# Nanobody variants against an ArsR family regulator

The target is a bacterial DNA-binding transcriptional regulator of the ArsR family.

Target sequence: MTDPLSAAAEPNRRRLLQLLASGPQSVTELAGQFPVTRSAISQHLLVLAEAGLVAAEKSGRQRFYRVVPDGLRRLQAEIDRFWTAELDLLVADADELHRAGAHPPPGDPDSHDPDSHDPHSQE

Starting nanobody, numbered sequentially along the chain: QLQLVESGGGLVQAGGSMRLSCAASGTIFLNYMGWHRQAPGKQRELVAKILLDGTDYDDSVKGRFTISRDNTKNTVYLQMNSLKVEDTAVYYCAALVLGDDTRIYWGQGTQVTVSS

In silico complex, binder last:
């Protein structure tokens, strides 16, 4: 099964998920909201479906997609684990700075940060 | 590089309201955003998050705070109502950016002070 984080990383697929979170839509309706071909949108939807994030249903001649609630919950759980791991690293860095007697900068994360107090905010 | 710019913080009396804004640079969709806060002498804690259209809140702010977004402006908001002195903290906007180099980006923080 395609990894949900990888499936949701591509910008068009993120936008598709956002649109479908508001309710089911046909491939035709979804494709009309993007500056790419209907075939490209169908391929994105297949990737999301392989990751368990969306499901297709046929209604007459139209194919509709909807978000799969369990798939969305799994994606949210993966994101929550990532946030927790990043916060744990932030706490560990603050503890190390405190033990060293350094005056820690306010709230810097381990990742690159556009904070004006961090001269390394760009990679 | 993603840049997050927070605004809207300041001084407010208990019982009052305040709205924080977090504007993101670039053309990304703000599907995975959060607000965190750090009170003096405390660890940074999650306040509210928005993952796609799903929202979640710390128990201490449920019913008083609302996270929302406007993708046309690449902006996430935190509406804070019925503010308490305990809400005094530096508030940080955070974005999870998925991709080949998945990472969390943090804003600089904005001070919220609730006076009694």
């Amino acid at each position: 099964m395609t990894d949900p984080l990888s499936a949701a990383a591509e910008p068009n697929r993120r936008r598709l998920l956002q649109l479908l979170a508001s309710g089911p839509q046909s491939v035709t309706e979804l494709a009309g909201q993007f500056p790419v071909t209907r075939s490209a949108i169908s391929q994105h939807l297949l990737v999301l479906a392989e990751a368990g994030l969306v499901a297709a249903e046929k209604s007459g001649r139209q194919r509709f997609y909807r978000v799969v609630p369990d798939g969305l919950r799994r994606l949210q759980a993966e994101i929550d684990r990532f946030w927790t791991a990043e916060l744990d690293l932030l706490v560990a860095d603050a503890d190390e700075l405190h033990r060293a007697g350094a005056h820690p900068p306010p709230g810097d994360p381990d990742s690159h940060d556009p904070d004006s107090h961090d001269p390394h905010s760009q990679e | 590089q993603l840049q997050l710019v927070e605004s809207g913080g300041g001084l407010v009396q208990a019982g009052g309201s305040m709205r924080l804004s977090c504007a993101a640079s670039g053309t990304i969709f703000l599907n995975y955003m959060g607000w965190h806060r750090q009170a003096p002498g405390k660890q940074r804690e999650l306040v509210a998050k928005i993952l796609l259209d799903g929202t979640d809140y710390d128990d201490s702010v449920k019913g008083r705070f609302t996270i929302s977004r406007d993708n046309t402006k690449n902006t996430v908001y935190l509406q804070m109502n019925s503010l308490k002195v305990e809400d005094t903290a530096v508030y940080y906007c955070a974005a999870l950016v998925l991709g080949d180099d998945t990472r969390i980006y943090w804003g600089q923080g904005t001070q919220v002070t609730v006076s009694s």

All structures and binding effects described here are computed, not measured.

## The CDR loops and the target's helices

What does L98K do in CDR3, where the binder's leucine rests on target A8 and A9? Predicted affinity falls, so the start remains the working design. The variant cannot be placed reliably, perhaps because a charge suits this nonpolar patch poorly.

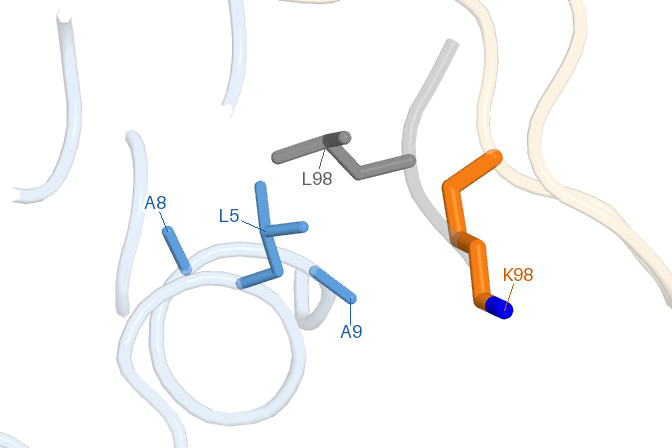
L98K laid onto the earlier pose, with the old side chain gray, the new one orange and target L5, A8 and A9 blue. The close-ups each come from a single predicted structure, whose polar contacts are dashed; some don't hold up in repeat predictions, and the text doesn't count them.

What about N31F with R103K, when binder N31 only grazes target R14 and binder R103 has no lasting contact? The pair is predicted to be neutral and is not kept. F31 meets target R14, L75 and I79 in a shifted pose, but the added contact brings no evident gain.

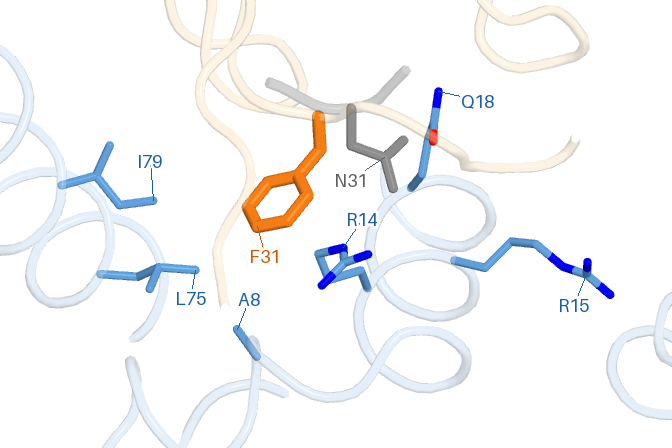
N31F beside target R14, L75 and I79.

How do M33V and G54L fare, given that binder M33 has no consistent contact and G54 just brushes target Q76? This design outperforms the start in silico and becomes the working design. The pose shifts and L54 lies against target L72, R73 and Q76, while V33 finds no steady partner. Leucine plausibly covers surface that glycine leaves bare, though neither edit is tested alone.

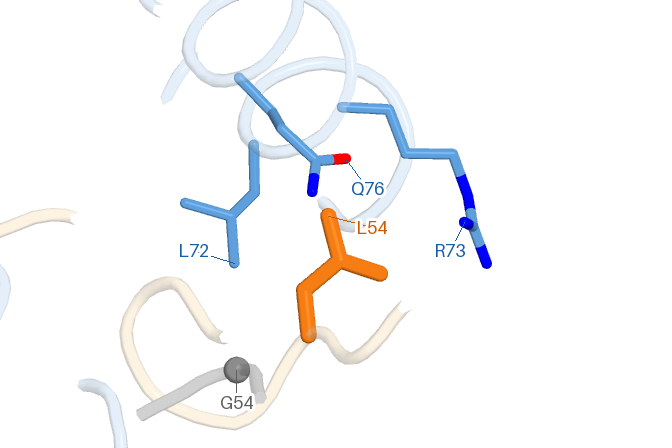
G54L with target L72, R73 and Q76.

Does L51I matter, where the leucine touches target L72, L75, Q76 and I79? Predicted affinity is about level, and L51 stays. Isoleucine retains only Q76 and I79, but new contacts in the shifted pose, including binder R44 on target L90, may compensate.

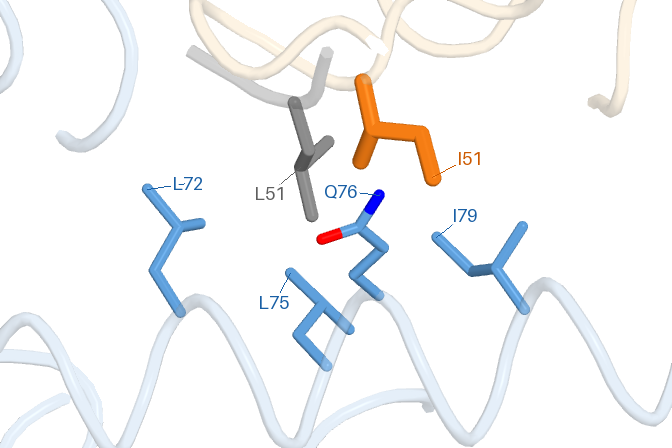
L51I among target L72, L75, Q76 and I79.

What if L52W and L98S come together? Binder L52 touches target Q18, A21 and L72, while L98 touches target L5 and I79 and hydrogen-bonds through its backbone to R14. The pair is expected to hurt badly and is dropped. No dependable pose emerges; tryptophan may crowd its site, serine may give up nonpolar contact, or both.

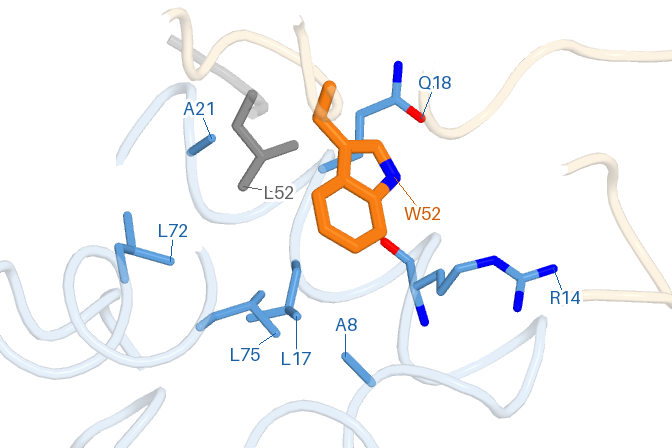
L52W near target Q18, A21 and L72.

## The CDR1 and CDR3 contacts

What follows from F29P and I104F, with binder F29 on target Q18 and I104 on target W83 and E86? Predicted affinity rises sharply, and both edits join the working design. P29 touches target R14 and Q18, F104 adds target F82, and in the shifted pose binder N31 hydrogen-bonds to the R14 backbone. Proline may hold CDR1 in a useful shape, though this design cannot separate the edits.

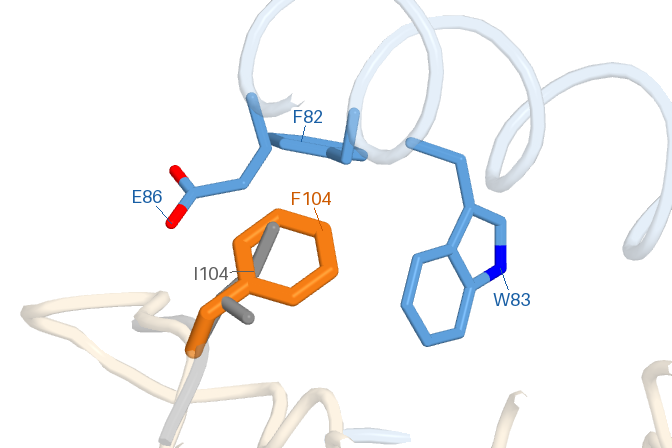
I104F by target F82, W83 and E86, with the old binder laid onto the new pose.

How does F104V compare, replacing the ring that lies on target F82, W83 and E86? It is predicted to be neutral, and F104 stays. Valine keeps W83 and E86, while binder L96 regains target W83. An aromatic ring seems unnecessary here.

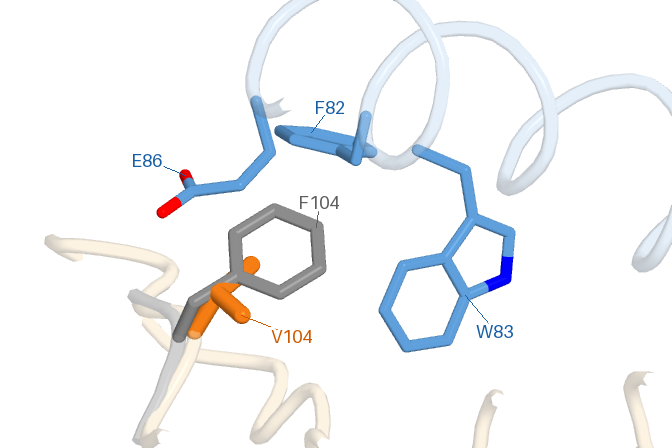
F104V beside target F82, W83 and E86.

What does N31F do alone, now that the asparagine bonds to the backbone of target R14 and touches Q18? It underperforms in silico and is set aside. F31 reaches target R14, L17 and L75, but the pose moves and binder P29 loses its contacts. Unlike in the starting design, the edit now removes a hydrogen bond, which may explain the cost.

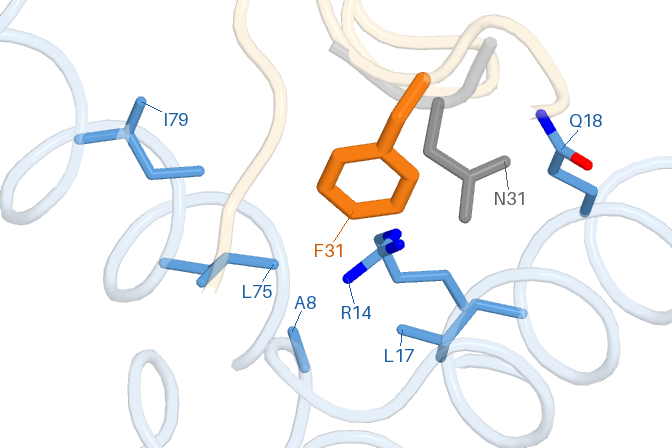
N31F among target R14, L17, Q18 and L75.

## Around target I79, D80 and W83

What is the effect of A94D, where the binder's alanine sits against target W83? It is predicted to be deleterious, so A94 stays. Aspartate keeps that contact and adds a hydrogen bond to W83, which probably does not repay the cost of partly burying a charge.

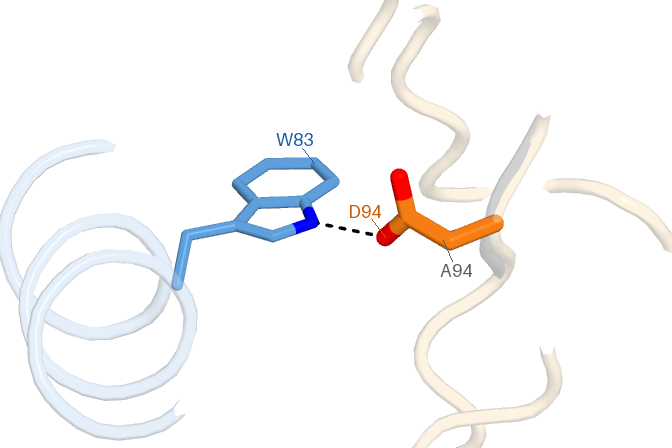
A94D next to target W83.

And K49H, at the binder lysine that forms a salt bridge with target D80? Predicted affinity falls, and K49 is retained. Histidine leans on target Q76 instead. Shorter and mostly uncharged, it seems unable to replace the charge pair.

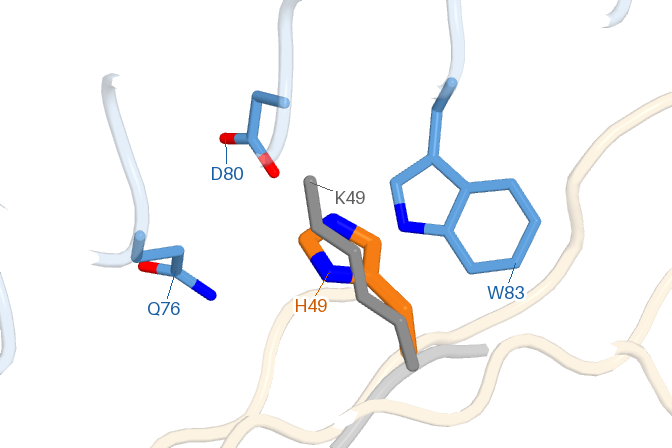
K49H with target Q76, D80 and W83.

How do L98Q and F104H perform together? Binder L98 covers target L5, A8 and A9, and F104 covers target F82, W83 and E86. The design underperforms by a wide margin in silico and is discarded. Q98 keeps the backbone bond to target R14 but loses A8, while H104 keeps its neighbors and adds a bond to the F82 backbone. The contacts change too little to explain the drop, though polar groups on nonpolar surface may contribute.

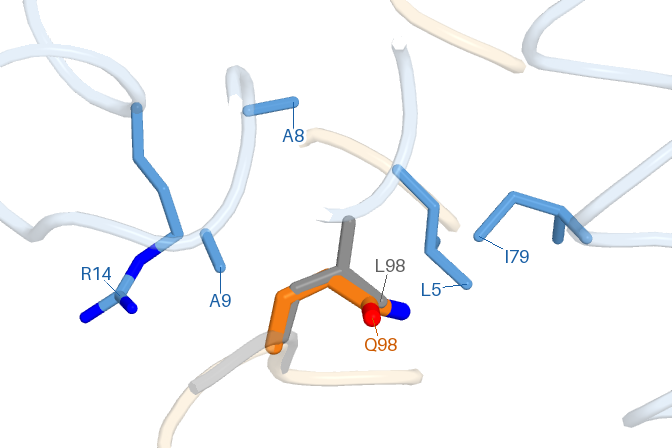
L98Q near target L5, A8, A9 and R14.

What comes of Y32F with V97Y, when binder Y32 rests on target L75 and I79 and V97 skims target R14? The pair is predicted to be strongly deleterious and is not kept. F32 holds only I79, and Y97 still hardly reaches R14. Binder P29 loses its contacts and N31 its hydrogen bond, suggesting that one or both edits unsettle CDR1.

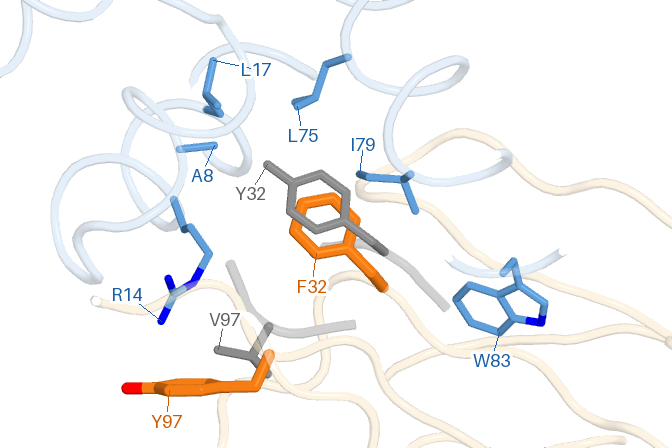
Y32F and V97Y with target R14, L75 and I79.

What about Y32K, at the same tyrosine on target L75 and I79? Predicted affinity falls steeply, leaving the working design unchanged. K32 touches target I79 and W83 and forms a salt bridge with D80. However, the pose shifts, binder P29 disengages and N31 loses its bond to the target R14 backbone, which may outweigh the new charge pair.

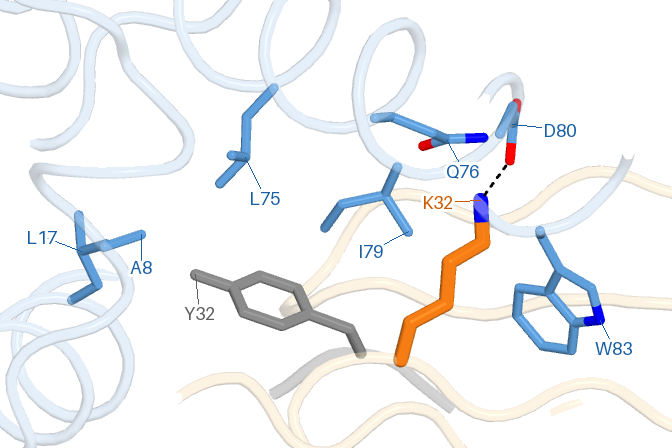
Y32K among target L75, I79, D80 and W83.

And if Y32A replaces that ring on target L75 and I79? The edit is expected to help and enters the working design. A32 only grazes target I79 and W83, but binder P29 gains target R15, binder N74 bonds to target Q18, and binder L96 meets W83. A small residue may let the surrounding interface settle closer.

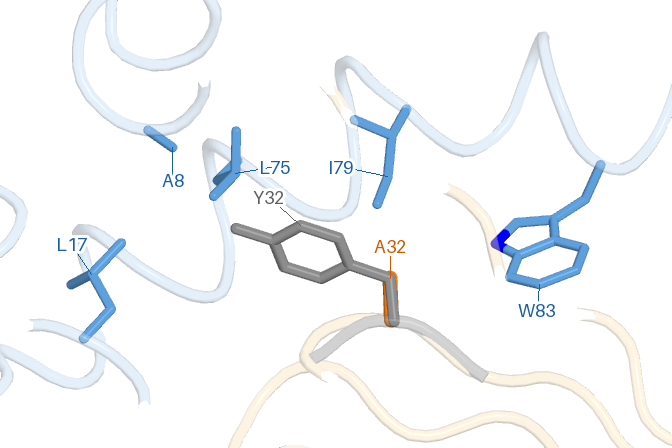
Y32A near target L75, I79 and W83.

What does F104R do in place of the ring on target F82, W83 and E86? It is predicted to be beneficial and is carried forward. In a shifted pose, R104 hydrogen-bonds to the backbone of target F82 and forms a salt bridge with D88. Arginine's reach and charge appear to suit this acidic stretch.

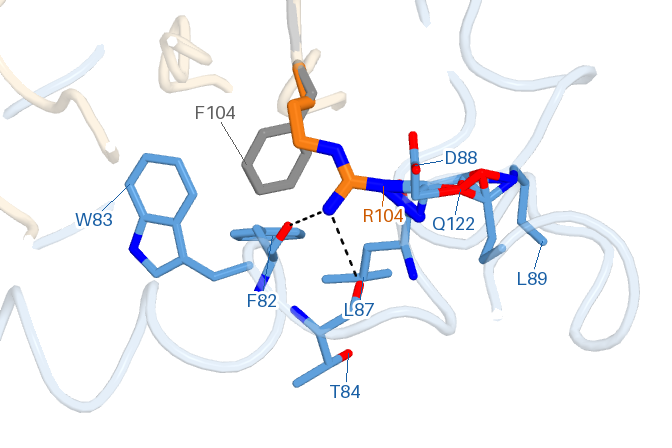
F104R by target F82, W83 and D88, with the old binder laid onto the new pose.

## The CDR1 and CDR2 surface

What happens when P29F and V33M restore the starting residues, with binder P29 on target R14, R15 and Q18 and V33 brushing target W83? Predicted affinity falls sharply, and both edits are dropped. There is no trustworthy pose to interpret, but the result fits the idea that proline shapes the loop, without ruling out a role for V33.

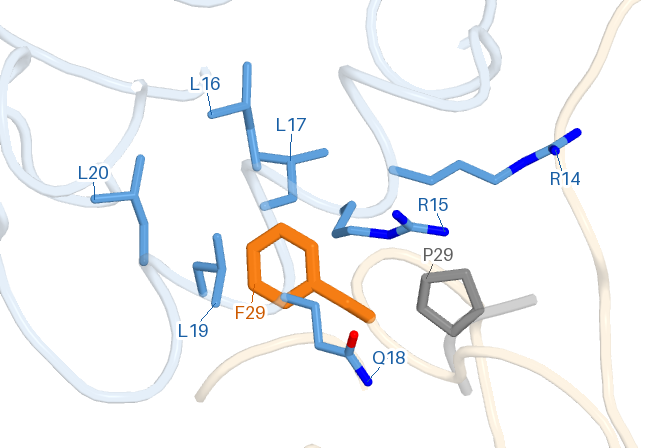
P29F laid onto the earlier pose, near target R14, R15 and Q18.

How do G34Q and L54S fare, when binder G34 scarcely meets target W83 and L54 lies on target L72, R73 and Q76? They are expected to hurt greatly and are not kept. The binder adopts a different pose, with Q34 on target F82 and S54 on W83. Added bulk at 34 or lost leucine contact at 54 could be responsible.

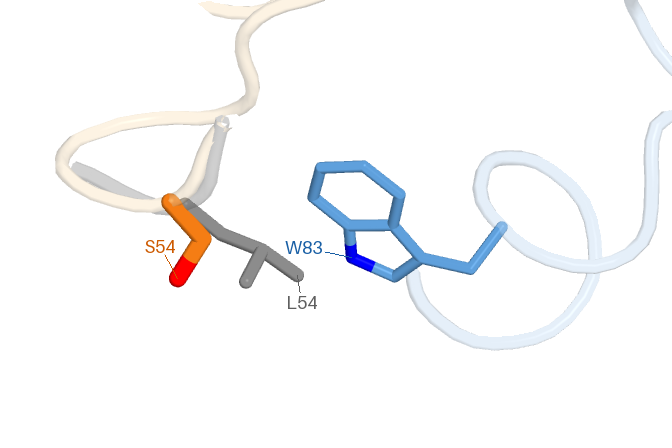
L54S and target W83, with the old binder laid onto the new pose.

What does A32I do, where the binder's alanine lightly touches target I79 and W83? It underperforms in silico, so A32 stays. Isoleucine presses on both, but the pose shifts, binder P29 loses target R14, and binder N31 and N71 lose their bonds to the target backbone. Bulk here again seems to cost contacts elsewhere.

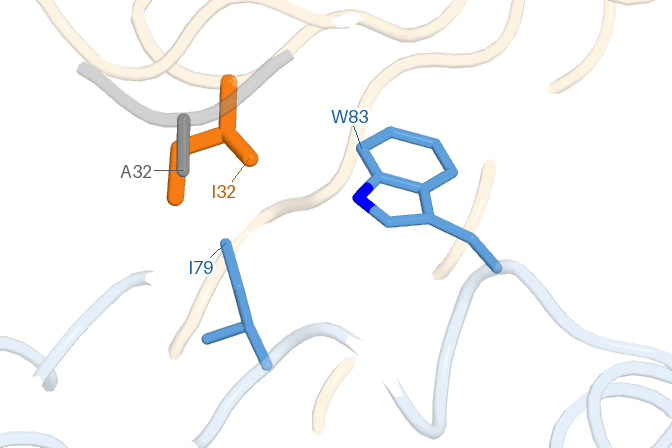
A32I beside target I79 and W83.

## The whole interface

The top-ranked design carries F29P, Y32A, M33V, G54L and I104R. It far outperforms the start in silico, and its interface is modelled with confidence.

Its sequence: QLQLVESGGGLVQAGGSMRLSCAASGTIPLNAVGWHRQAPGKQRELVAKILLDLTDYDDSVKGRFTISRDNTKNTVYLQMNSLKVEDTAVYYCAALVLGDDTRRYWGQGTQVTVSS

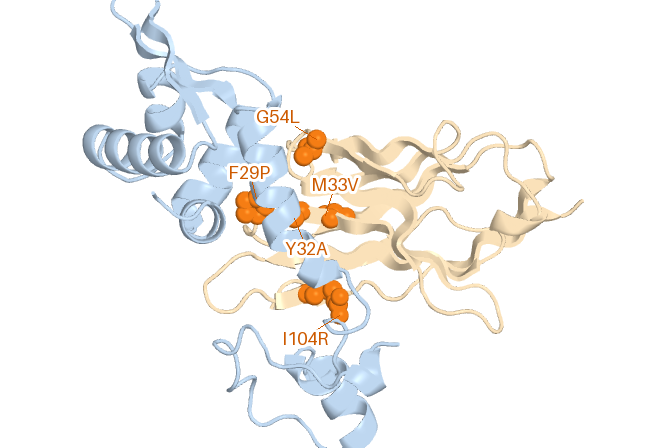
The final complex, with the target pale blue, the binder pale orange and side chains that differ from the start as orange spheres.

What does this target want from a binder? The predictions favor nonpolar side chains against its helices: binder L51, L52 and L54 over target A21 and the face from L72 to I79, L98 by target L5 and I79, and L96 by target F82 and W83. Isoleucine is tolerated at 51. They also favor long, positive side chains opposite target acids, with binder K49 at D80 and R104 at D88. In CDR1, the preferred combination is proline at 29, asparagine at 31 to bond with the target R14 backbone, and a small alanine at 32.

The predictions disfavor lysine at binder positions 32 and 98, aspartate at 94, histidine at 49, and bulk that disturbs CDR1. Designs with polar replacements for L54 or L98 also rank poorly, though serine and glutamine appear there only alongside other edits. An added contact is best judged by what the rest of the interface gives up for it.